# Shaping a nanobody against a bacterial sugar O-acetyltransferase

Target, the sugar O-acetyltransferase: MRCRCLKDLTFFKKMLTGGIIRNDEMGEAWEVVFRTQRLSPVLNASTTIDKMRERLSEIIGTKIDTSTIVFVPFYTNFGKHIELGKNVFINHACTFLDLGGIAIQNDVQIGPKVNLITENHPVDPAKRKYLDLRSILIKRMPG

Starting binder, a nanobody: DVQLVESGGGLVQPGGSLRLSCAASESLDTIPIVAWYRQGPGEQRELVAVIRYDGDTFYADSVKGRFTISRDNAKNMVYLLMSNLRPEDTAVYYCNRGDLFPWGQGTQVTVSS

Predicted complex (target, then binder):
Amino acid sequence: MRCRCLKDLTFFKKMLTGGIIRNDEMGEAWEVVFRTQRLSPVLNASTTIDKMRERLSEIIGTKIDTSTIVFVPFYTNFGKHIELGKNVFINHACTFLDLGGIAIQNDVQIGPKVNLITENHPVDPAKRKYLDLRSILIKRMPG
Amino acid sequence: DVQLVESGGGLVQPGGSLRLSCAASESLDTIPIVAWYRQGPGEQRELVAVIRYDGDTFYADSVKGRFTISRDNAKNMVYLLMSNLRPEDTAVYYCNRGDLFPWGQGTQVTVSS
């Protein structure tokens, strides 16, 4: 039976505003996760900045401004809820778990081995296999 | 950093149509998800429609079949075409991409006979 959770507005509401995603609500989100998993080795074998940008853009599903640089390896599980601004720099070995949404504003620099994690497991043991989502916004410094 | 500004609201009769616009201050090419929300008098803000960069769309049951969300990345615009409007569609409409981002002033839609 085809799960309609990814196409359900309730799922998007939780992605946009946070909330607990039940196992049966993941549905087609697993398809996106597995697509990202298949594309990740190709990205991480890139040897040029242009190839890194092209291949990362395929994973995240949006364009990446030419002023923005992301060094490989780079890891993400969902991929399609990442927003990268202009003139962003992300150093080696960062991991973005982005189901709940990650946005990096213009001019932000992120050092190596930074983990941005938008998902956790509920404290309630009966719900421990579910995902509790919250978004992350990394703002540029004022001025 | 992208700001989204709503426009196109107004007074319309039941059964009428209206197109709302959401103008982005910078390129929408880097924005994976944009959504329309609405807030009626004395109510909480609710999600109405979502559009992804790849074109997938999702709608609240109360508007499905009557509202159409679209995006034109070349023009940095997101639209909400509202058809067969009902008095219960009366609300301030907002476009945004999640609760962590600033809300605009919204655009008022009033459906009354």

The target site includes a helical stretch (Lys7, Leu9, Phe12, Leu16), loop residues Gly61 to Lys63, the segment Lys80 to Glu83, and Ser135 to Leu137. All structures and outcomes here are computed predictions, so experiments could show something different.

Each variant swaps binder residues in the parent sequence, the best design so far. Numbering is sequential along each chain.

## 1. V50M and G98Y

Problem: Val50 in CDR2 rests on target Leu9 and Phe12, while Gly98 in CDR3 grazes target Leu16. Is binding predicted to be better with V50M and G98Y?

Solution: No, far worse. No reliable binding pose emerges. Both swaps add bulk, so crowding is a possible cause.

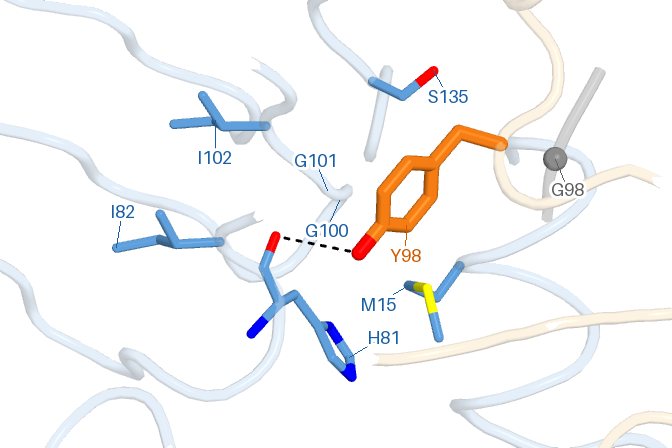
G98Y, with the old residue gray and the new orange, near target Met15, His81 and Ile82 in blue. Here and below, any dashes link polar atoms that lie close in one sampled model; only those that persist from model to model count as bonds in the text.

## 2. I31L and P32I

Problem: In CDR1, Ile31 brushes target Thr62 and Glu83, and Pro32 sits against both and target Ile82. Are I31L and P32I deleterious to predicted binding?

Solution: Yes, severely. The binder cannot be placed with confidence. Proline may help shape this loop, though its role is not isolated.

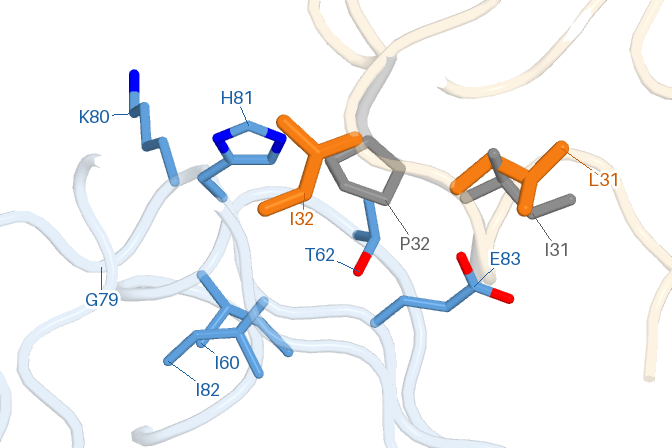
P32I and I31L, overlaid on the parent's pose, near target Thr62, Ile82 and Glu83.

## 3. D29Q and R52D

Problem: Asp29 in CDR1 forms a salt bridge with target Lys63. Arg52 in CDR2 touches target Phe12, close to the like charge of target Lys80. Evaluate the effect of D29Q and R52D on affinity.

Solution: Predicted affinity falls sharply, with no dependable pose. Losing Asp29's charge may outweigh any relief of repulsion at position 52.

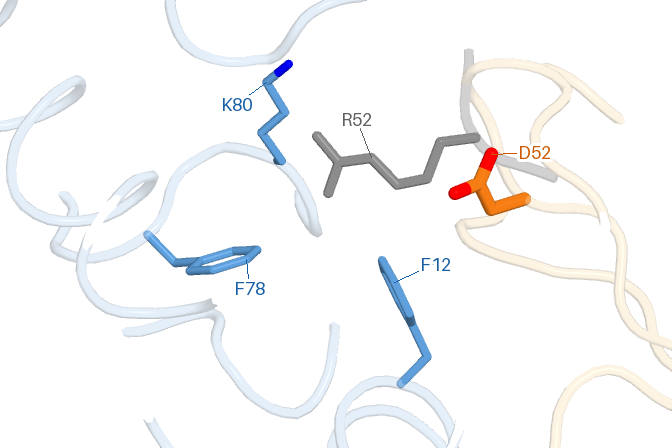
R52D near target Phe12, Phe78 and Lys80.

## 4. D29S and D99R

Problem: Asp29 pairs with target Lys63, while Asp99 in CDR3 shares a backbone hydrogen bond with target Leu16. Do D29S and D99R improve modelled binding?

Solution: No, it is far worse. Arg99 adds hydrogen bonds to target Met15 and Ser135, but Ser29 keeps only a backbone bond to target Lys63. The missing salt bridge may be responsible.

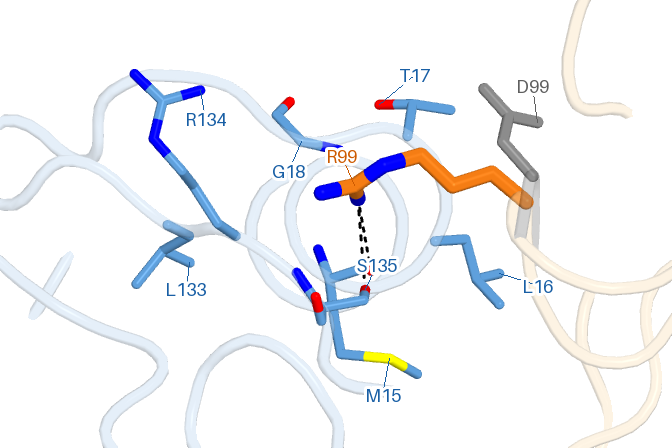
D99R near target Met15, Leu16, Thr17 and Ser135.

## 5. R52E and Y59D

Problem: Arg52 lies on target Phe12 near target Lys80, and Tyr59 in CDR2 skims target Leu9. Are R52E and Y59D deleterious to binding?

Solution: No, they are predicted to be advantageous, and both enter the parent sequence. Glu52 still touches target Phe12, and Asp59 remains marginal. Removing repulsion with target Lys80 plausibly helps, though either swap could contribute.

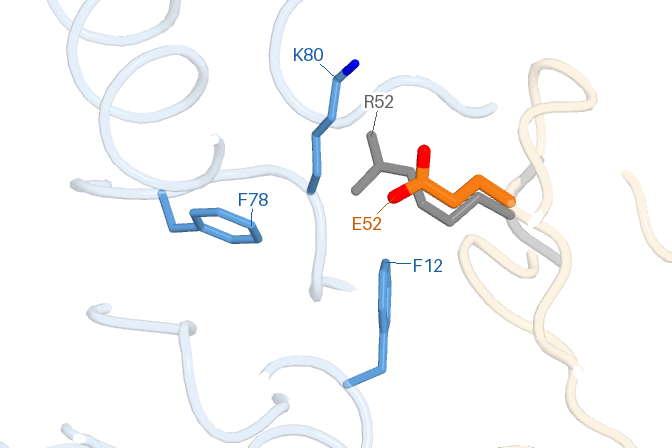
R52E near target Phe12, Phe78 and Lys80.

## 6. F58Y and D59Y

Problem: Phe58 in CDR2 now contacts target Arg4, Lys7 and Phe12, while Asp59 hardly reaches target Leu9. How do F58Y and D59Y affect affinity?

Solution: Computed affinity decreases. Tyr58 meets target Lys7, Leu9 and Phe12, Tyr59 gains a backbone bond to target Lys7, and salt bridges appear elsewhere. These contacts do not explain the decline.

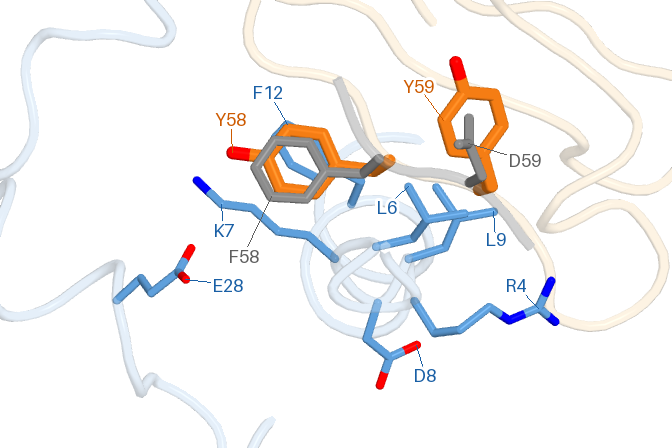
F58Y and D59Y near target Arg4, Lys7, Leu9 and Phe12.

## 7. F58P, D59T and L100I

Problem: Phe58 contacts target Arg4, Lys7 and Phe12, Asp59 grazes target Leu9, and Leu100 in CDR3 covers target Ser135 to Leu137. Is predicted binding better with F58P, D59T and L100I?

Solution: Yes, better, and all three join the parent sequence. Pro58 fits against target Lys7, Leu9 and Phe12, while Thr59 and Ile100 keep their predecessors' contacts. A compact ring may suit this helix, but the swaps are tested together.

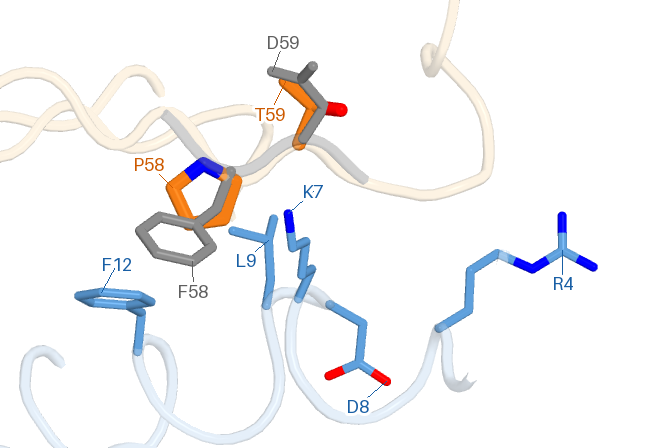
F58P and D59T near target Lys7, Leu9 and Phe12.

## 8. I31H and I33N

Problem: In CDR1, Ile31 leans on target Glu83, and Ile33 on target Phe12 and His81. Are I31H and I33N expected to harm binding?

Solution: Yes, greatly. His31 hydrogen-bonds to target Glu83, but Asn33 loses target His81, and Pro32 loses target Thr62 and Ile82. Polar side chains may unsettle the loop's packing.

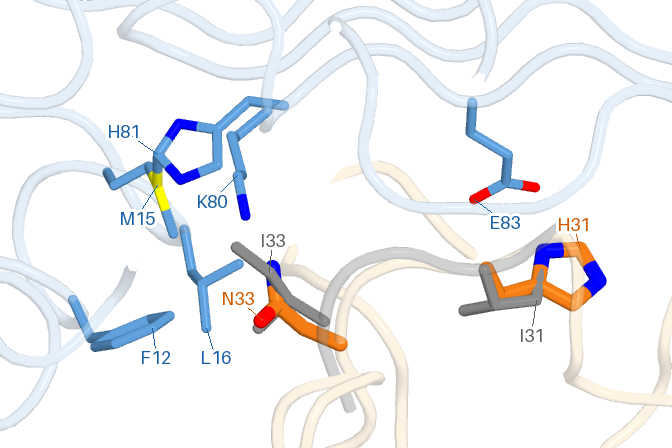
I33N and I31H near target Phe12, His81 and Glu83.

## 9. V50F and Y53F

Problem: Val50 touches target Leu9 and Phe12, and Tyr53 in CDR2 lies along target Gly61 and Thr62. Evaluate the effect of V50F and Y53F on affinity.

Solution: Modelled affinity drops steeply. Phe50 keeps its partners, Phe53 loses target Gly61, and Pro32 loses target His81 and Ile82. A larger residue at 50 may push the binder out of position.

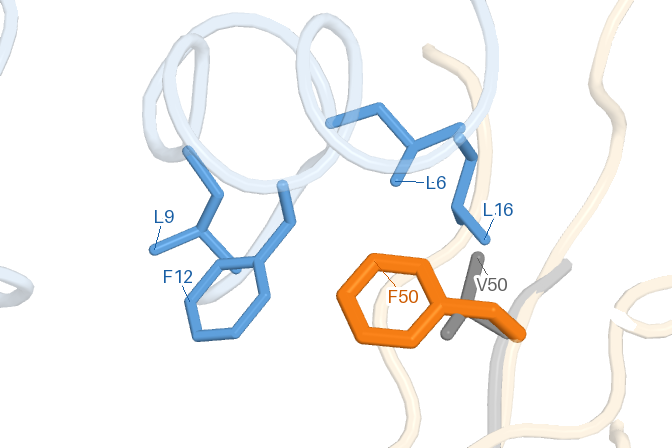
V50F near target Leu6, Leu9, Phe12 and Leu16.

## 10. P32K, V50F and P58G

Problem: Pro32 nestles against target Thr62 and His81 to Glu83, while Val50 and Pro58 share target Leu9 and Phe12. Do P32K, V50F and P58G improve predicted binding?

Solution: No, it is far worse. Lys32 gains hydrogen bonds, including to target Thr62, but Phe50 and Gly58 both leave target Phe12. The polar gains apparently cannot replace hydrophobic packing.

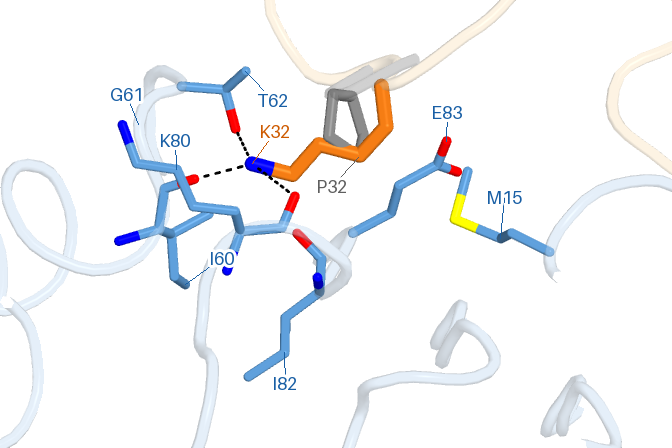
P32K near target Ile60, Thr62, Lys80 and Ile82.

## 11. I33L and V50N

Problem: Ile33 contacts target Phe12 and His81, and Val50 contacts target Leu9 and Phe12. Are I33L and V50N deleterious to computed binding?

Solution: Yes, strongly. Leu33 trades target His81 for Leu16, Asn50 loses target Leu9, and Asp29's salt bridge disappears. A polar amide probably suits this hydrophobic patch poorly, though Leu33 may share the blame.

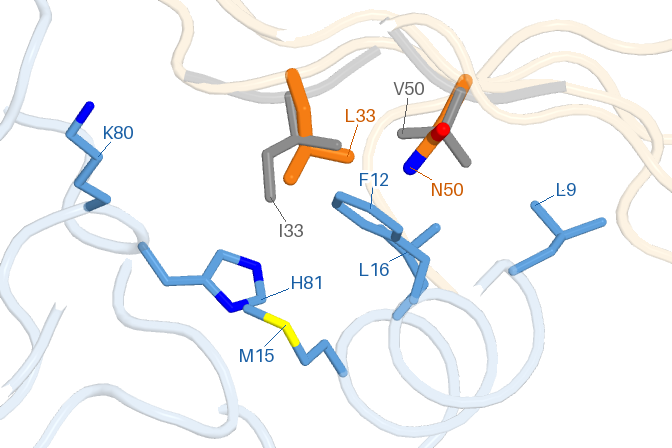
I33L and V50N near target Leu9, Phe12, Leu16 and His81.

## 12. I33V and P58F

Problem: Ile33 spans target Phe12 and His81, and Pro58 meets target Lys7, Leu9 and Phe12. What do I33V and P58F do to affinity?

Solution: Predicted affinity decreases. Val33 touches target Leu16 instead, and Phe58 misses target Lys7. Either change in packing could account for the loss.

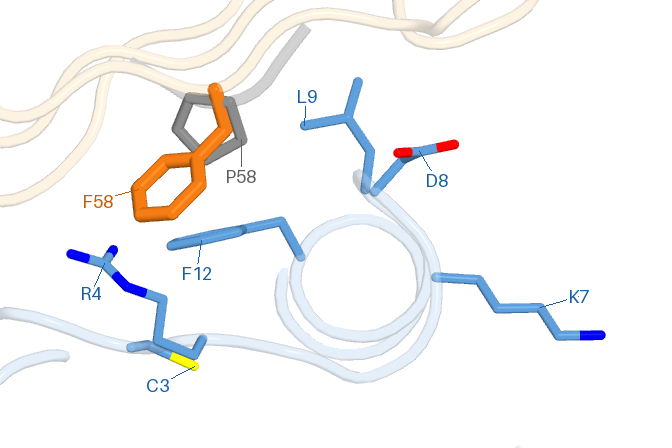
P58F near target Lys7, Leu9 and Phe12.

## 13. A35T, R97Y and G98S

Problem: Ala35 in CDR1 and Gly98 lightly touch target Leu16, and Arg97 in CDR3 forms a salt bridge with target Glu83. Is modelled binding better with A35T, R97Y and G98S?

Solution: No, far worse, and the pose is uncertain. Losing the charge pair or crowding target Leu16 could be the cause.

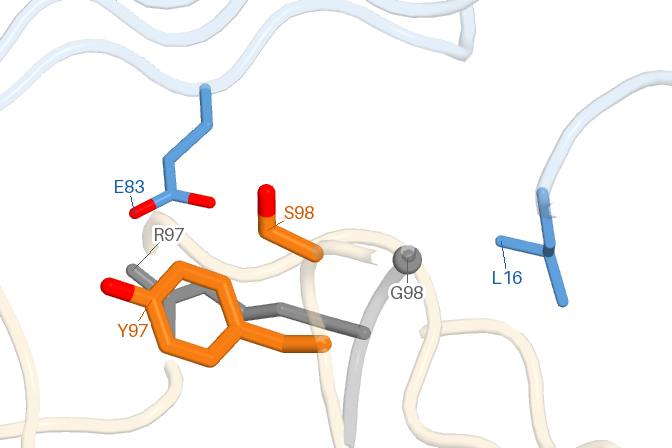
R97Y and G98S, overlaid on the parent's pose, near target Leu16 and Glu83.

## 14. E26Y, Y53F and D54E

Problem: Glu26 in CDR1 skims target Lys86 and Asn106, Tyr53 covers target Gly61 and Thr62, and Asp54 in CDR2 pairs with target Lys80. Are E26Y, Y53F and D54E predicted to be deleterious?

Solution: Yes, deleterious. Tyr26 hydrogen-bonds to target Asn106 as Asp1 loses its own bond there. Phe53 keeps its contacts, but Glu54 finds no lasting partner, suggesting that the salt bridge depends on side-chain length.

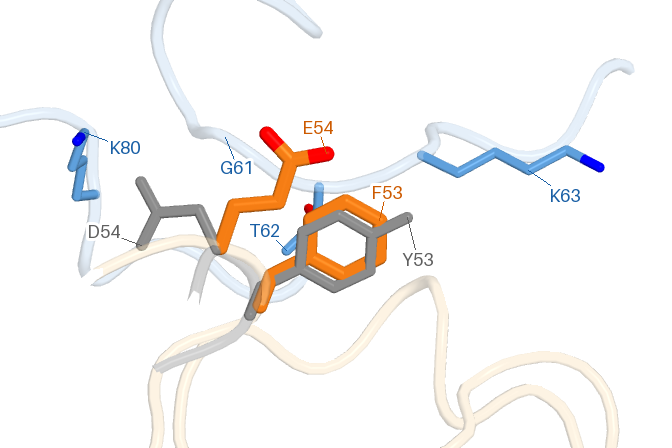
Y53F and D54E near target Gly61, Thr62 and Lys80.

## 15. D29T and V50Y

Problem: Asp29 pairs with target Lys63, and Val50 rests on target Leu9 and Phe12. Evaluate the effect of D29T and V50Y on affinity.

Solution: Expected affinity decreases greatly. Thr29 lacks the salt bridge, Tyr50 leaves target Leu9, and Glu52 and Pro58 lose target Phe12. Lost charge and added bulk may both contribute.

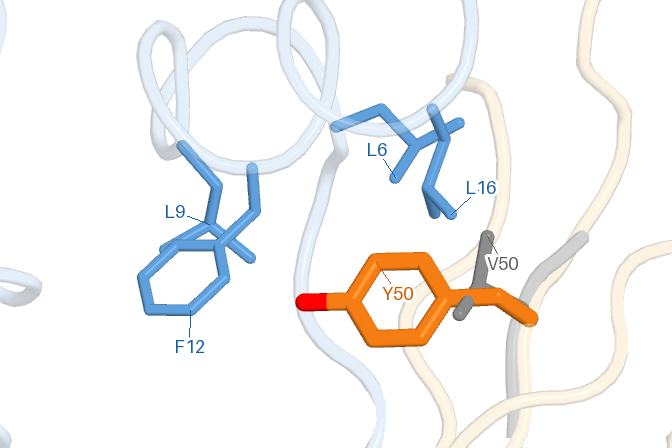
V50Y near target Leu6, Leu9, Phe12 and Leu16.

## 16. E26L, T30W and E52V

Problem: Glu26 grazes target Lys86 and Asn106, Thr30 in CDR1 brushes the target around Thr62 and Glu83, and Glu52 touches target Phe12. Do E26L, T30W and E52V improve predicted binding?

Solution: No, it is far worse. Tryptophan may be too large here, but without a trustworthy pose the cause stays open.

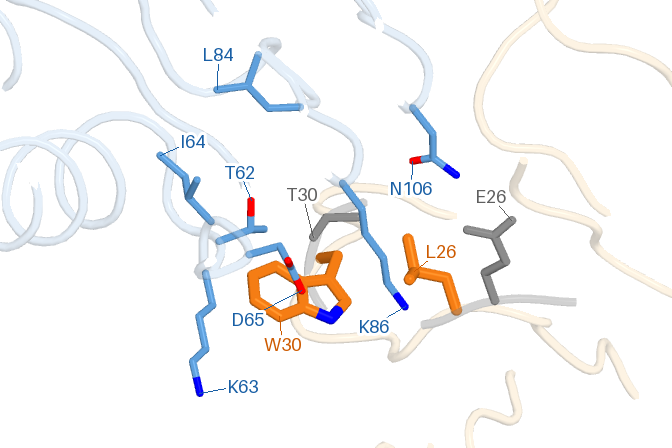
T30W and E26L near target Thr62, Lys63, Lys86 and Asn106.

## What the target wants

The best design is variant 7, which carries R52E, F58P, Y59T and L100I relative to the start and is predicted to bind far better than it.

Final sequence: DVQLVESGGGLVQPGGSLRLSCAASESLDTIPIVAWYRQGPGEQRELVAVIEYDGDTPTADSVKGRFTISRDNAKNMVYLLMSNLRPEDTAVYYCNRGDIFPWGQGTQVTVSS

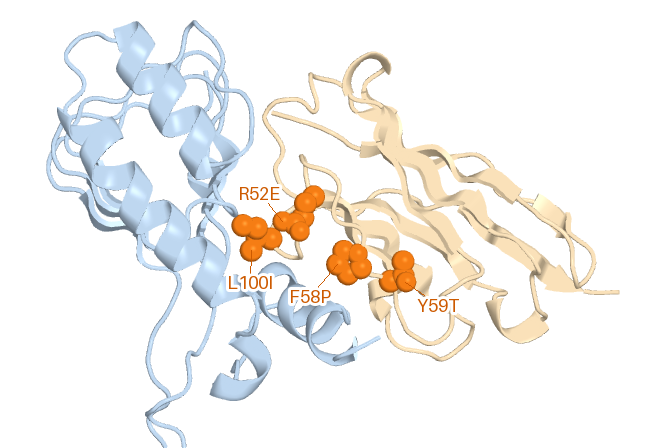
The final complex, with the target pale blue, the binder pale orange and side chains changed from the start as orange spheres.

The predictions favor compact hydrophobic side chains around target Leu9 and Phe12, supplied by binder Ile33, Val50, Pro58 and framework Leu47. Binder Ile31 and Pro32 pack beside target Glu83, Tyr53 covers target Gly61 and Thr62, and Ile100 lies along target Ser135 to Leu137.

They also favor matched charges: binder Asp29 with target Lys63, Asp54 with target Lys80, Arg97 with target Glu83, and Asp1 with target Arg140. Glutamate appears preferable to arginine at binder position 52.

Because the swaps come in groups, lessons about single positions remain inferences. On that basis, the predictions argue against bulky or polar residues at binder position 50, replacing Pro32 or Ile33, enlarging Gly98, and giving up salt bridges or close packing for extra hydrogen bonds.